Student: The target is a pentapeptide repeat protein from Streptosporangiaceae.

Target sequence: MSKSRYRTSGPDRKEDLAAISGRAEITNARVHKFFVAVAFDRQNLASVTGNELFFRRCSFIESDLRLATLDGCSFIRCDFEGVNLRGASLRHAGFAGCSFRDADLRDADLTGVRITFAGSRNDPNRKASSLLGAMLDRAVLTDAEIEAEAWPMP

Starting minibinder: MIDFEEVLKGHGKPLDEIKKRLKEIYKKEKKKIAESNKPITEEQLEDLQDFFVIAFAIFRSEGLTEDKIYDILDEIDKND

The two are predicted to dock like this:
């Protein structure tokens, strides 16, 4: 199986992302709306509500998502570098191959969250998520599944 | 490539129909890639990888336990 030259999260990836007004698009999205290759970077998305939405290859770099409700959403290969998710509700959300580099997750509700690979567990080239530099003080991690590779080394 | 809108149409269907549909979608794409006689592209690889993430989410929304979901996904990924 060939090795990928693209790492799909963090600053090494290059791709054209469509920039849109995230608050309106997320708030008005129907259940299971699928966002692909959209930039939600550096936007005020505080307290936005979107339930059971799908985001693939999207970016939320340095966006304000404080107190957002994104329960049950699925994020695949998304970039959350520097995002502010403080106090957000992410219950039962899934993050596969996502970067949380320097993200603020303090006081977030991560009950039942999955932070895992993009790819099957048998795939030697699966894409890991990263919590490098993420702040998690007082986050609720009841029933969370976070793959060991996501955690930074102590 | 994989049509993820078609993948998502599995929500709410009987479990056996979801499994059959997802397996057909995955195997069809793998066969198409194999028959092209070209090296797999990064985008094709990512599609195959992301398929399993979305399939997991569908089965989880249907109430299956994670162990059961992994067993199903392993069967779909199995290459005979």
């Amino acid at each position: 199986m060939s090795k990928s030259r693209y790492r799909t999260s963090g600053p090494d990836r290059k791709e054209d992302l469509a920039a849109i007004s995230g608050r309106a698009e997320i708030t008005n999205a129907r259940v299971h709306k699928f966002f692909v290759a959209v930039a939600f970077d550096r936007q005020n998305l505080a307290s936005v509500t979107g339930n059971e939405l799908f985001f693939r290859r999207c970016s939320f770099i340095e966006s304000d998502l404080r107190l957002a409700t994104l329960d049950g959403c699925s994020f695949i290969r998304c970039d959350f570098e520097g995002v502010n998710l403080r106090g957000a509700s992410l219950r039962h959300a899934g993050f596969a191959g996502c970067s949380f580099r320097d993200a603020d997750l303090r006081d977030a509700d991560l009950t039942g969250v999955r932070i895992t690979f993009a790819g099957s567990r048998n795939d030697p080239n699966r894409k890991a998520s990263s919590l490098l530099g993420a702040m998690l003080d007082r986050a609720v991690l009841t029933d969370a599944e976070i793959e060991a590779e996501a955690w930074p080394m102590p | 490539m994989i049509d993820f809108e078609e993948v998502l149409k599995g929500h709410g269907k009987p479990l056996d129909e979801i499994k059959k549909r997802l397996k057909e979608i995955y195997k069809k794409e793998k066969k198409k890639i194999a028959e092209s006689n070209k090296p797999i592209t990064e985008e094709q690889l990512e599609d195959l990888q992301d398929f399993f993430v979305i399939a997991f989410a569908i089965f989880r929304s249907e109430g299956l336990t994670e162990d059961k979901i992994y067993d199903i996904l392993d069967e779909i990924d199995k290459n005979d």

All structures and effects on binding here are computed predictions, not measurements.

Is the binder weaker or stronger with Glu42 to Pro and Gln49 to Lys?

Tutor: Much weaker, by prediction, so the starting design remains the current lead. In binder helix 3, Gln49 hydrogen-bonds to target Arg77 and Asp123 and the backbones of Gly119 and Asn125. Lysine forms a salt bridge with Asp123 but loses the Arg77 and Gly119 bonds, perhaps because its side chain cannot accept hydrogen bonds. Position 42 makes no lasting contact, though proline could disturb the helix.

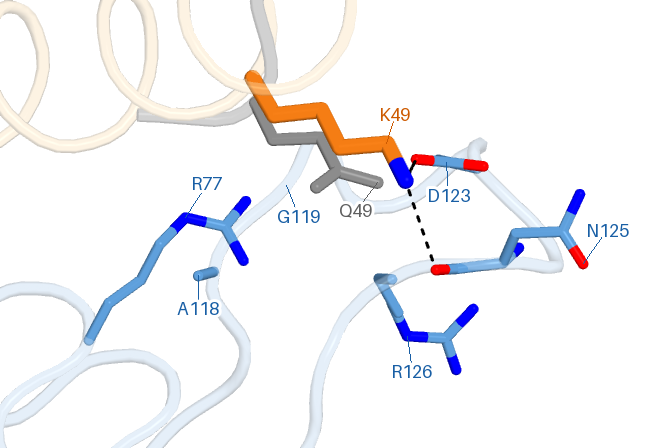
Gln49 to Lys near target Arg77, Gly119 and Asp123, with the old side chain gray, the new one orange and target residues blue. Throughout, dashed lines are the polar contacts of just the one model drawn; the description keeps to bonds found in a majority of the models.

Student: Is the Phe56 to Glu design worse at binding than the current lead?

Tutor: No, it is predicted to be equivalent, and is not kept. This helix 3 position trades packing against target Arg114 for a salt bridge to it. Elsewhere, binder Glu46 pairs with target Arg57, while binder Arg60 loses its hydrogen bond to target Gly112. The changes may cancel.

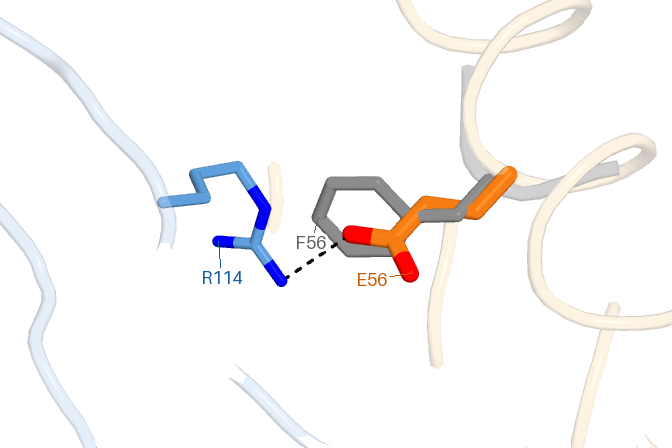
Phe56 to Glu beside target Arg114.

Student: Could His11 to Asn with Asp74 to Leu give a tighter hold?

Tutor: No, the modelled hold stays similar, and the lead stands. The binder's loop residue 11 stops touching target His32, and position 74 in helix 4 gives up its bonds to target Arg121 and Asn122. These contacts may be dispensable, or offset by new ones such as binder Leu45 against target Asn125.

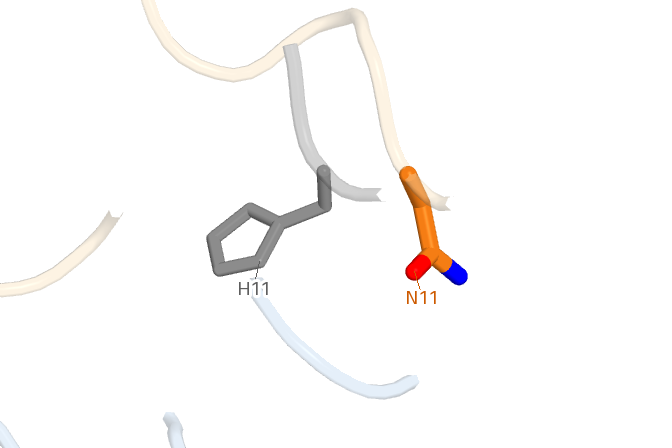
His11 to Asn, with the old binder overlaid on the new pose and no target residue near enough to draw.

Student: Do Arg60 to Lys and Glu66 to Lys compromise recognition of the target?

Tutor: No, predicted recognition improves, and this becomes the current lead. Binder Arg60 bonds to the backbone of target Gly112 but puts a positive charge against target Arg114; lysine only grazes them. In helix 4, Glu66 pairs with Arg114 but lies near the target's negative Glu145, whereas Lys66 forms a salt bridge with Glu145. Relief of repulsion is plausible, though neither mutation is tested alone.

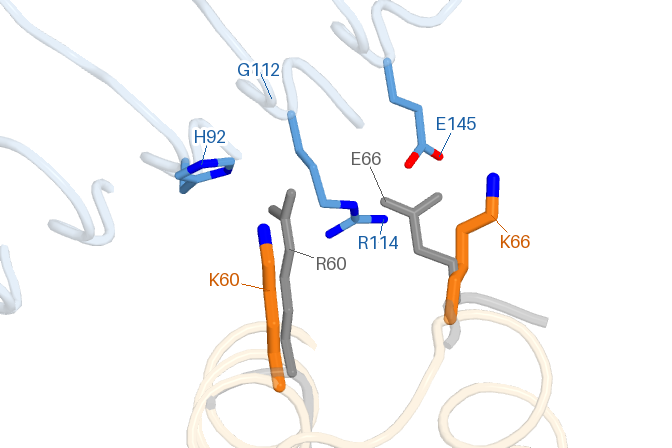
Arg60 to Lys and Glu66 to Lys among target His92, Gly112, Arg114 and Glu145.

Student: How would you characterise the effect of Phe4 to Trp, Leu8 to Val and Val53 to Lys?

Tutor: Very unfavourable: predicted binding suffers badly, and the design is dropped. In the lead's helix 1, Phe4 rests on target Phe34 and Arg56, and Leu8 on target Phe34 and Phe54. Val53 in helix 3 sits against target Ile76, Ala96 and Ala118. Burying a charge there is probably costly, but the mutant cannot be placed reliably, so its contacts are unknown.

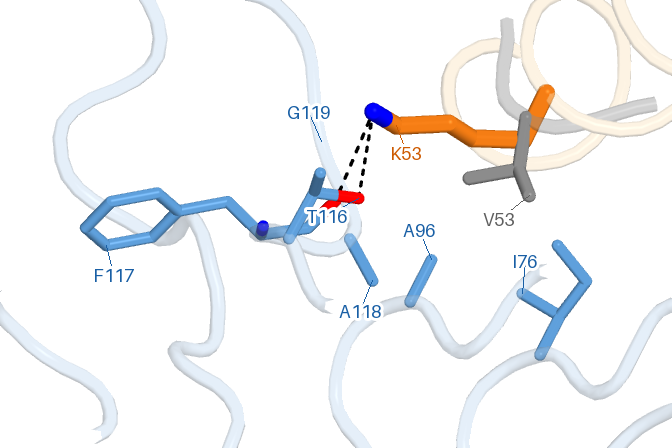
Val53 to Lys near target Ile76, Ala96 and Ala118.

Student: Do Glu46 to Ser, Val53 to Leu and Ala57 to Tyr reduce affinity?

Tutor: Yes, expected affinity falls sharply, so the lead stays. Along its helix 3, Glu46 touches target Arg77, Val53 the nonpolar patch, and Ala57 target Phe54. No dependable arrangement emerges for the mutant. Leucine and tyrosine may be too bulky where the helix lies against the target's strands.

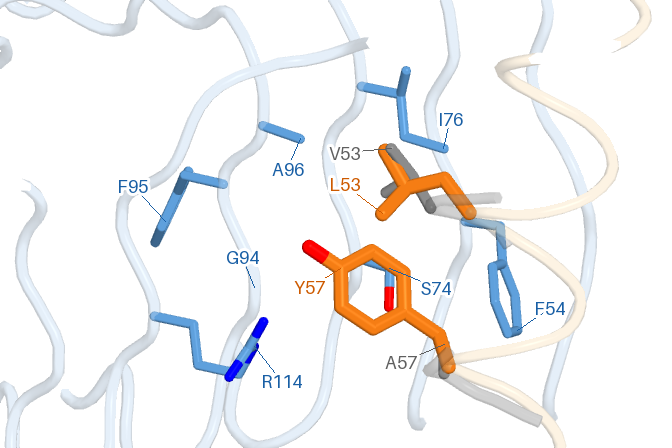
Val53 to Leu and Ala57 to Tyr near target Phe54, Ile76 and Ala96.

Student: Weaker or stronger with Val53 to Ser and Ile54 to Thr?

Tutor: Far weaker in the prediction, and neither is kept. The lead's Ile54 lies against target Phe34, Phe54 and Ile76, continuing the hydrophobic surface that Val53 covers. The mutant's position is uncertain, but small hydroxyl-bearing side chains probably cover that surface poorly and pay a price for leaving water.

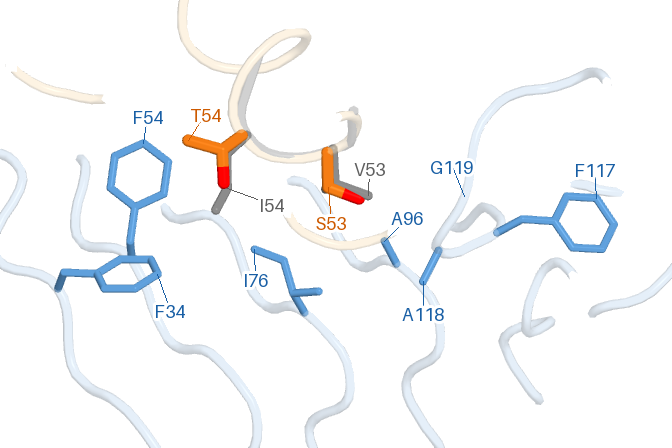
Val53 to Ser and Ile54 to Thr, overlaid on the earlier pose near target Phe34, Phe54 and Ile76.

Student: With Lys60 and Lys66 now present, is the Phe56 to Glu design worse than the current lead?

Tutor: Yes, it is predicted to be worse, and is set aside. Glutamate again replaces the ring's packing on target Arg114 with a salt bridge. Since the same swap is neutral in the starting design, its surroundings seem to matter, but the contacts do not explain the decline.

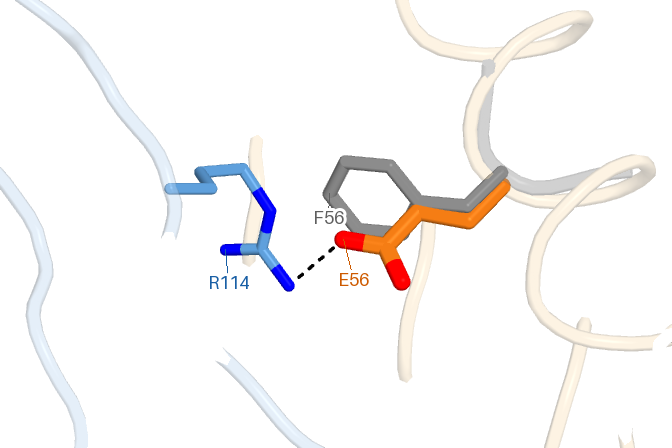
Phe56 to Glu next to target Arg114.

Student: Could Phe52 to Val and Asp77 to Ser tighten the hold?

Tutor: No, the computed hold is similar, and the lead is unchanged. Valine in helix 3 touches target Ser120 as phenylalanine does, while serine in helix 4 loses aspartate's hydrogen bond to that loop residue. Neither the ring nor that bond appears essential.

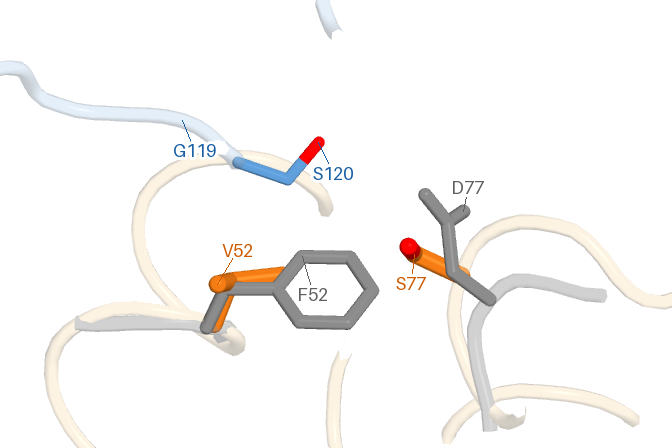
Phe52 to Val and Asp77 to Ser near target Gly119 and Ser120.

Student: Do His11 to Phe, Phe56 to Glu and Asp77 to Glu compromise recognition?

Tutor: No, modelled recognition improves, and all three enter the current lead. Binder Phe11 keeps the contact with target His32 and adds target Phe54, extending the hydrophobic cover. The longer Glu77 hydrogen-bonds to target Asn122 as well as Ser120, and Glu56 pairs with target Arg114. Since Glu56 alone is unfavourable in this background, the gain probably involves one or both of its companions.

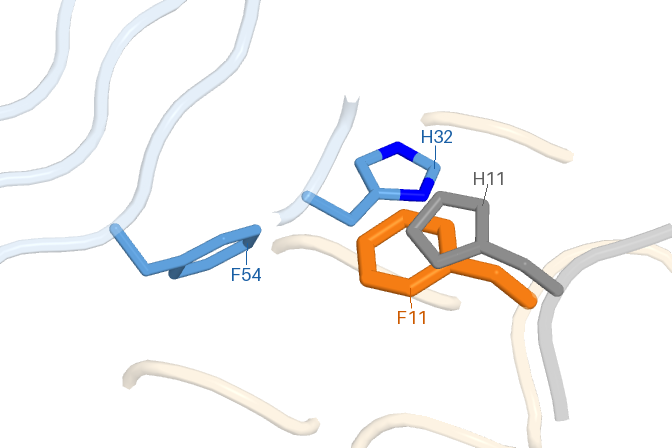
His11 to Phe beside target His32 and Phe54.

Student: Characterise the effect of Phe4 to Trp by itself.

Tutor: Unfavourable: predicted binding suffers, so Phe4 stays. Tryptophan still meets target Phe34 and Arg56, but binder Ile54 loses its contact with Phe34. The larger ring may disturb the neighbouring packing.

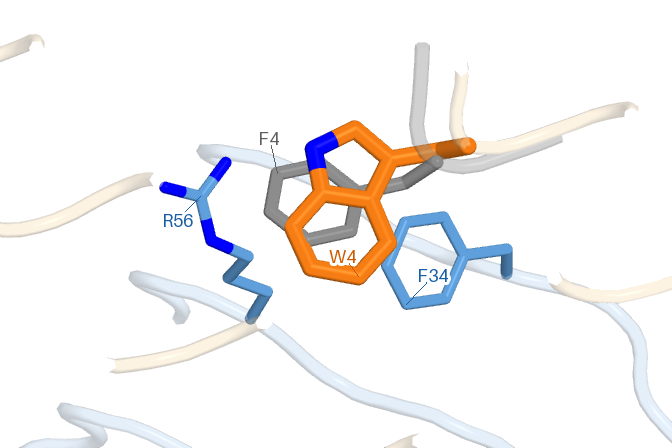
Phe4 to Trp beside target Phe34 and Arg56.

Student: Does Val53 to Pro reduce affinity?

Tutor: No, it raises predicted affinity, and this becomes the current lead. Proline touches target Ile76, Ala96 and Ala118, just as valine does. Binder Phe52 gains packing against target Gly119, and binder Glu56 against target Arg114, although binder Lys66 now sits near that arginine's like charge. Proline often disrupts helices, but here its compact nonpolar ring may let the neighbours settle closer.

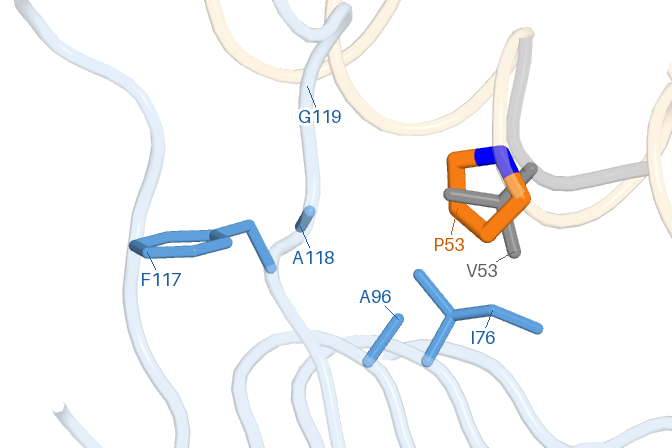
Val53 to Pro near target Ile76, Ala96 and Ala118.

Student: Weaker or stronger with Glu42 to Tyr, Lys66 to Asn and Tyr70 to Gln?

Tutor: Weaker, as modelled, so the lead holds. Asn66 offers target Glu145 a hydrogen bond in place of a salt bridge. Tyr70 in helix 4 bonds to target Arg114 and lies against target Arg121, whereas glutamine scarcely reaches either. Binder Pro53 also leaves target Ala118. Position 42 still lacks a stable contact, so the helix 4 mutations are the likelier cause.

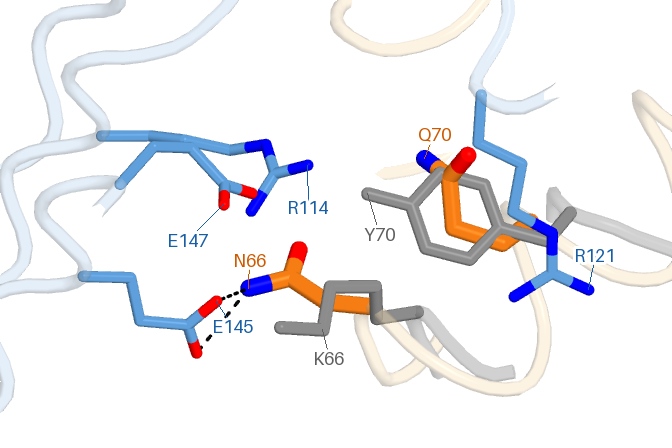
Lys66 to Asn and Tyr70 to Gln near target Arg114, Arg121 and Glu145.

Student: Is the Asp50 to Ala design worse at binding than the current lead?

Tutor: Yes, it is predicted to be worse, and is discarded. Asp50 in helix 3 forms salt bridges with target Arg56 and Arg77 and touches target Ile76. Alanine retains only packing against Arg56. Binder Glu46 picks up a salt bridge to that arginine, apparently without making up the loss.

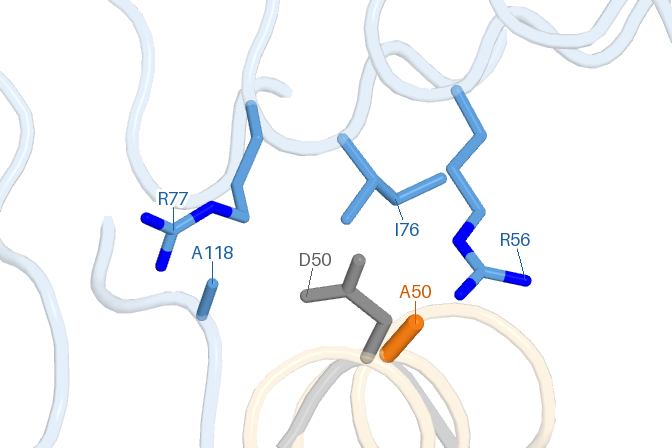
Asp50 to Ala near target Arg56, Ile76 and Arg77.

Student: Could Asp50 to Tyr give a tighter hold?

Tutor: No, a far looser hold is expected, and Asp50 stays. No trustworthy binding position emerges. Tyrosine removes the charge that pairs with target Arg56 and Arg77, and its bulk may explain why it fares worse than alanine.

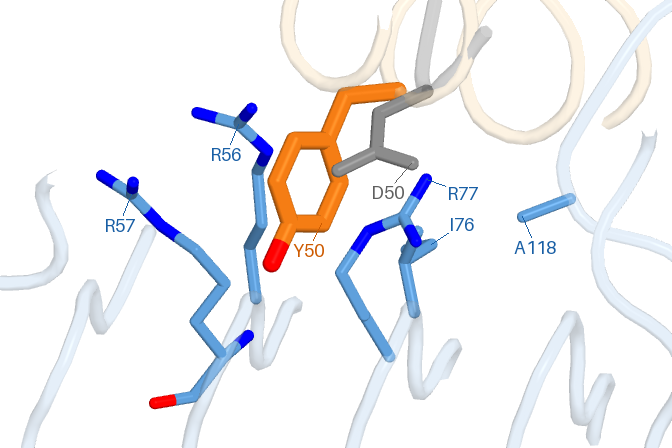
Asp50 to Tyr, overlaid on the earlier pose near target Arg56, Ile76 and Arg77.

Student: Do Glu5 to Leu, Phe11 to Ser and Asp50 to Glu compromise recognition?

Tutor: Yes, predicted recognition is severely compromised, and none is kept. The lead's Glu5, in helix 1, only brushes target Phe34. Serine probably cannot replace Phe11 against target His32 and Phe54, and Glu50, though still negative, may be too long for aspartate's site. With the mutant's placement unresolved, the cause remains open.

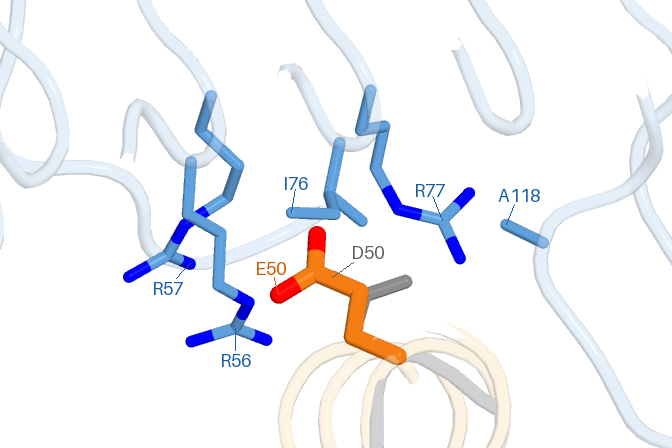
Asp50 to Glu, overlaid on the earlier pose near target Arg56, Ile76 and Arg77.

Student: Characterise the effect of Glu42 to His, Gln49 to Trp and Phe52 to Ser.

Tutor: Strongly unfavourable for predicted binding, so the lead remains. The new contacts cannot be read with confidence. Tryptophan probably cannot reproduce Gln49's hydrogen bonds with target Arg77 and Asp123, and serine offers less surface than Phe52 to target Gly119 and Ser120. Position 42 has no regular partner in the lead.

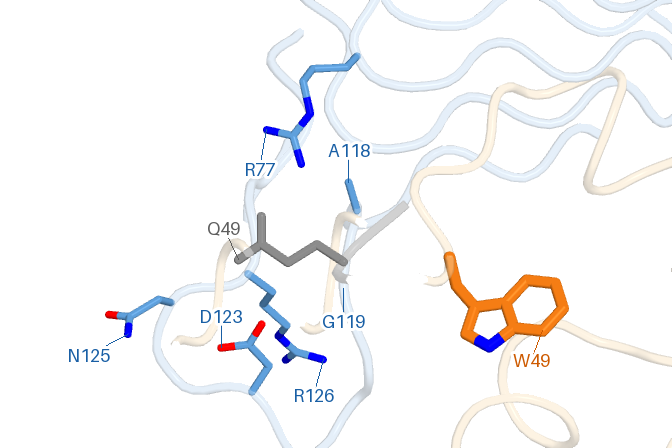
Gln49 to Trp, overlaid on the earlier pose near target Arg77, Gly119 and Asp123.

Student: Which design is best overall?

Tutor: The current lead, which combines His11 to Phe, Val53 to Pro, Phe56 to Glu, Arg60 to Lys, Glu66 to Lys and Asp77 to Glu. It is predicted to bind far better than the start, with a confidently modelled interface.

Its sequence is: MIDFEEVLKGFGKPLDEIKKRLKEIYKKEKKKIAESNKPITEEQLEDLQDFFPIAEAIFKSEGLTKDKIYDILDEIEKND

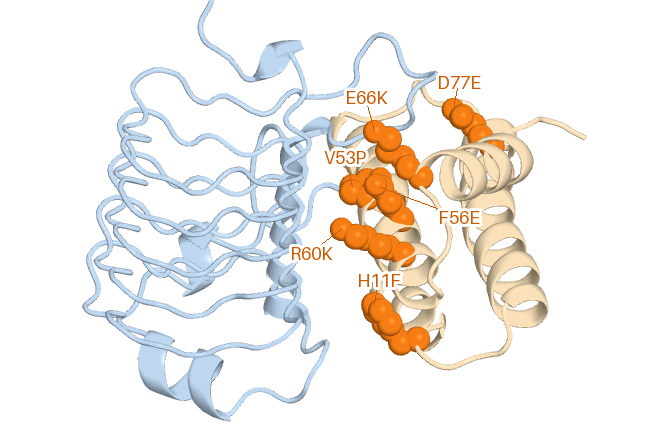
The final complex, with the target pale blue, the binder pale orange and side chains that differ from the start as orange spheres.

Student: What does this target want from a binder?

Tutor: The predictions favour nonpolar cover over the target's strands around Phe34, Phe54 and Ile76, supplied by binder Phe4, Leu8, Phe11, Pro53, Ile54 and Ala57. Fit matters: phenylalanine beats tryptophan at 4, and proline beats valine at 53.

Around that core, they favour binder Asp50 facing target Arg56 and Arg77, and binder Gln49 hydrogen-bonding to the target's loops. In helix 4, the best design sets Lys66 against target Glu145, Tyr70 against target Arg114 and Arg121, and acids along the target's Ser120 to Asn122 loop, though binder positions 74 and 77 appear tolerant.

They disfavour replacing Asp50 with alanine or, especially, tyrosine. Combined mutations also warn, less conclusively, against lysine or tryptophan at binder position 49, polar side chains at 53 and 54, and extra bulk at 53 and 57. A new salt bridge is not enough in itself: binder Glu56 alone brings no predicted gain.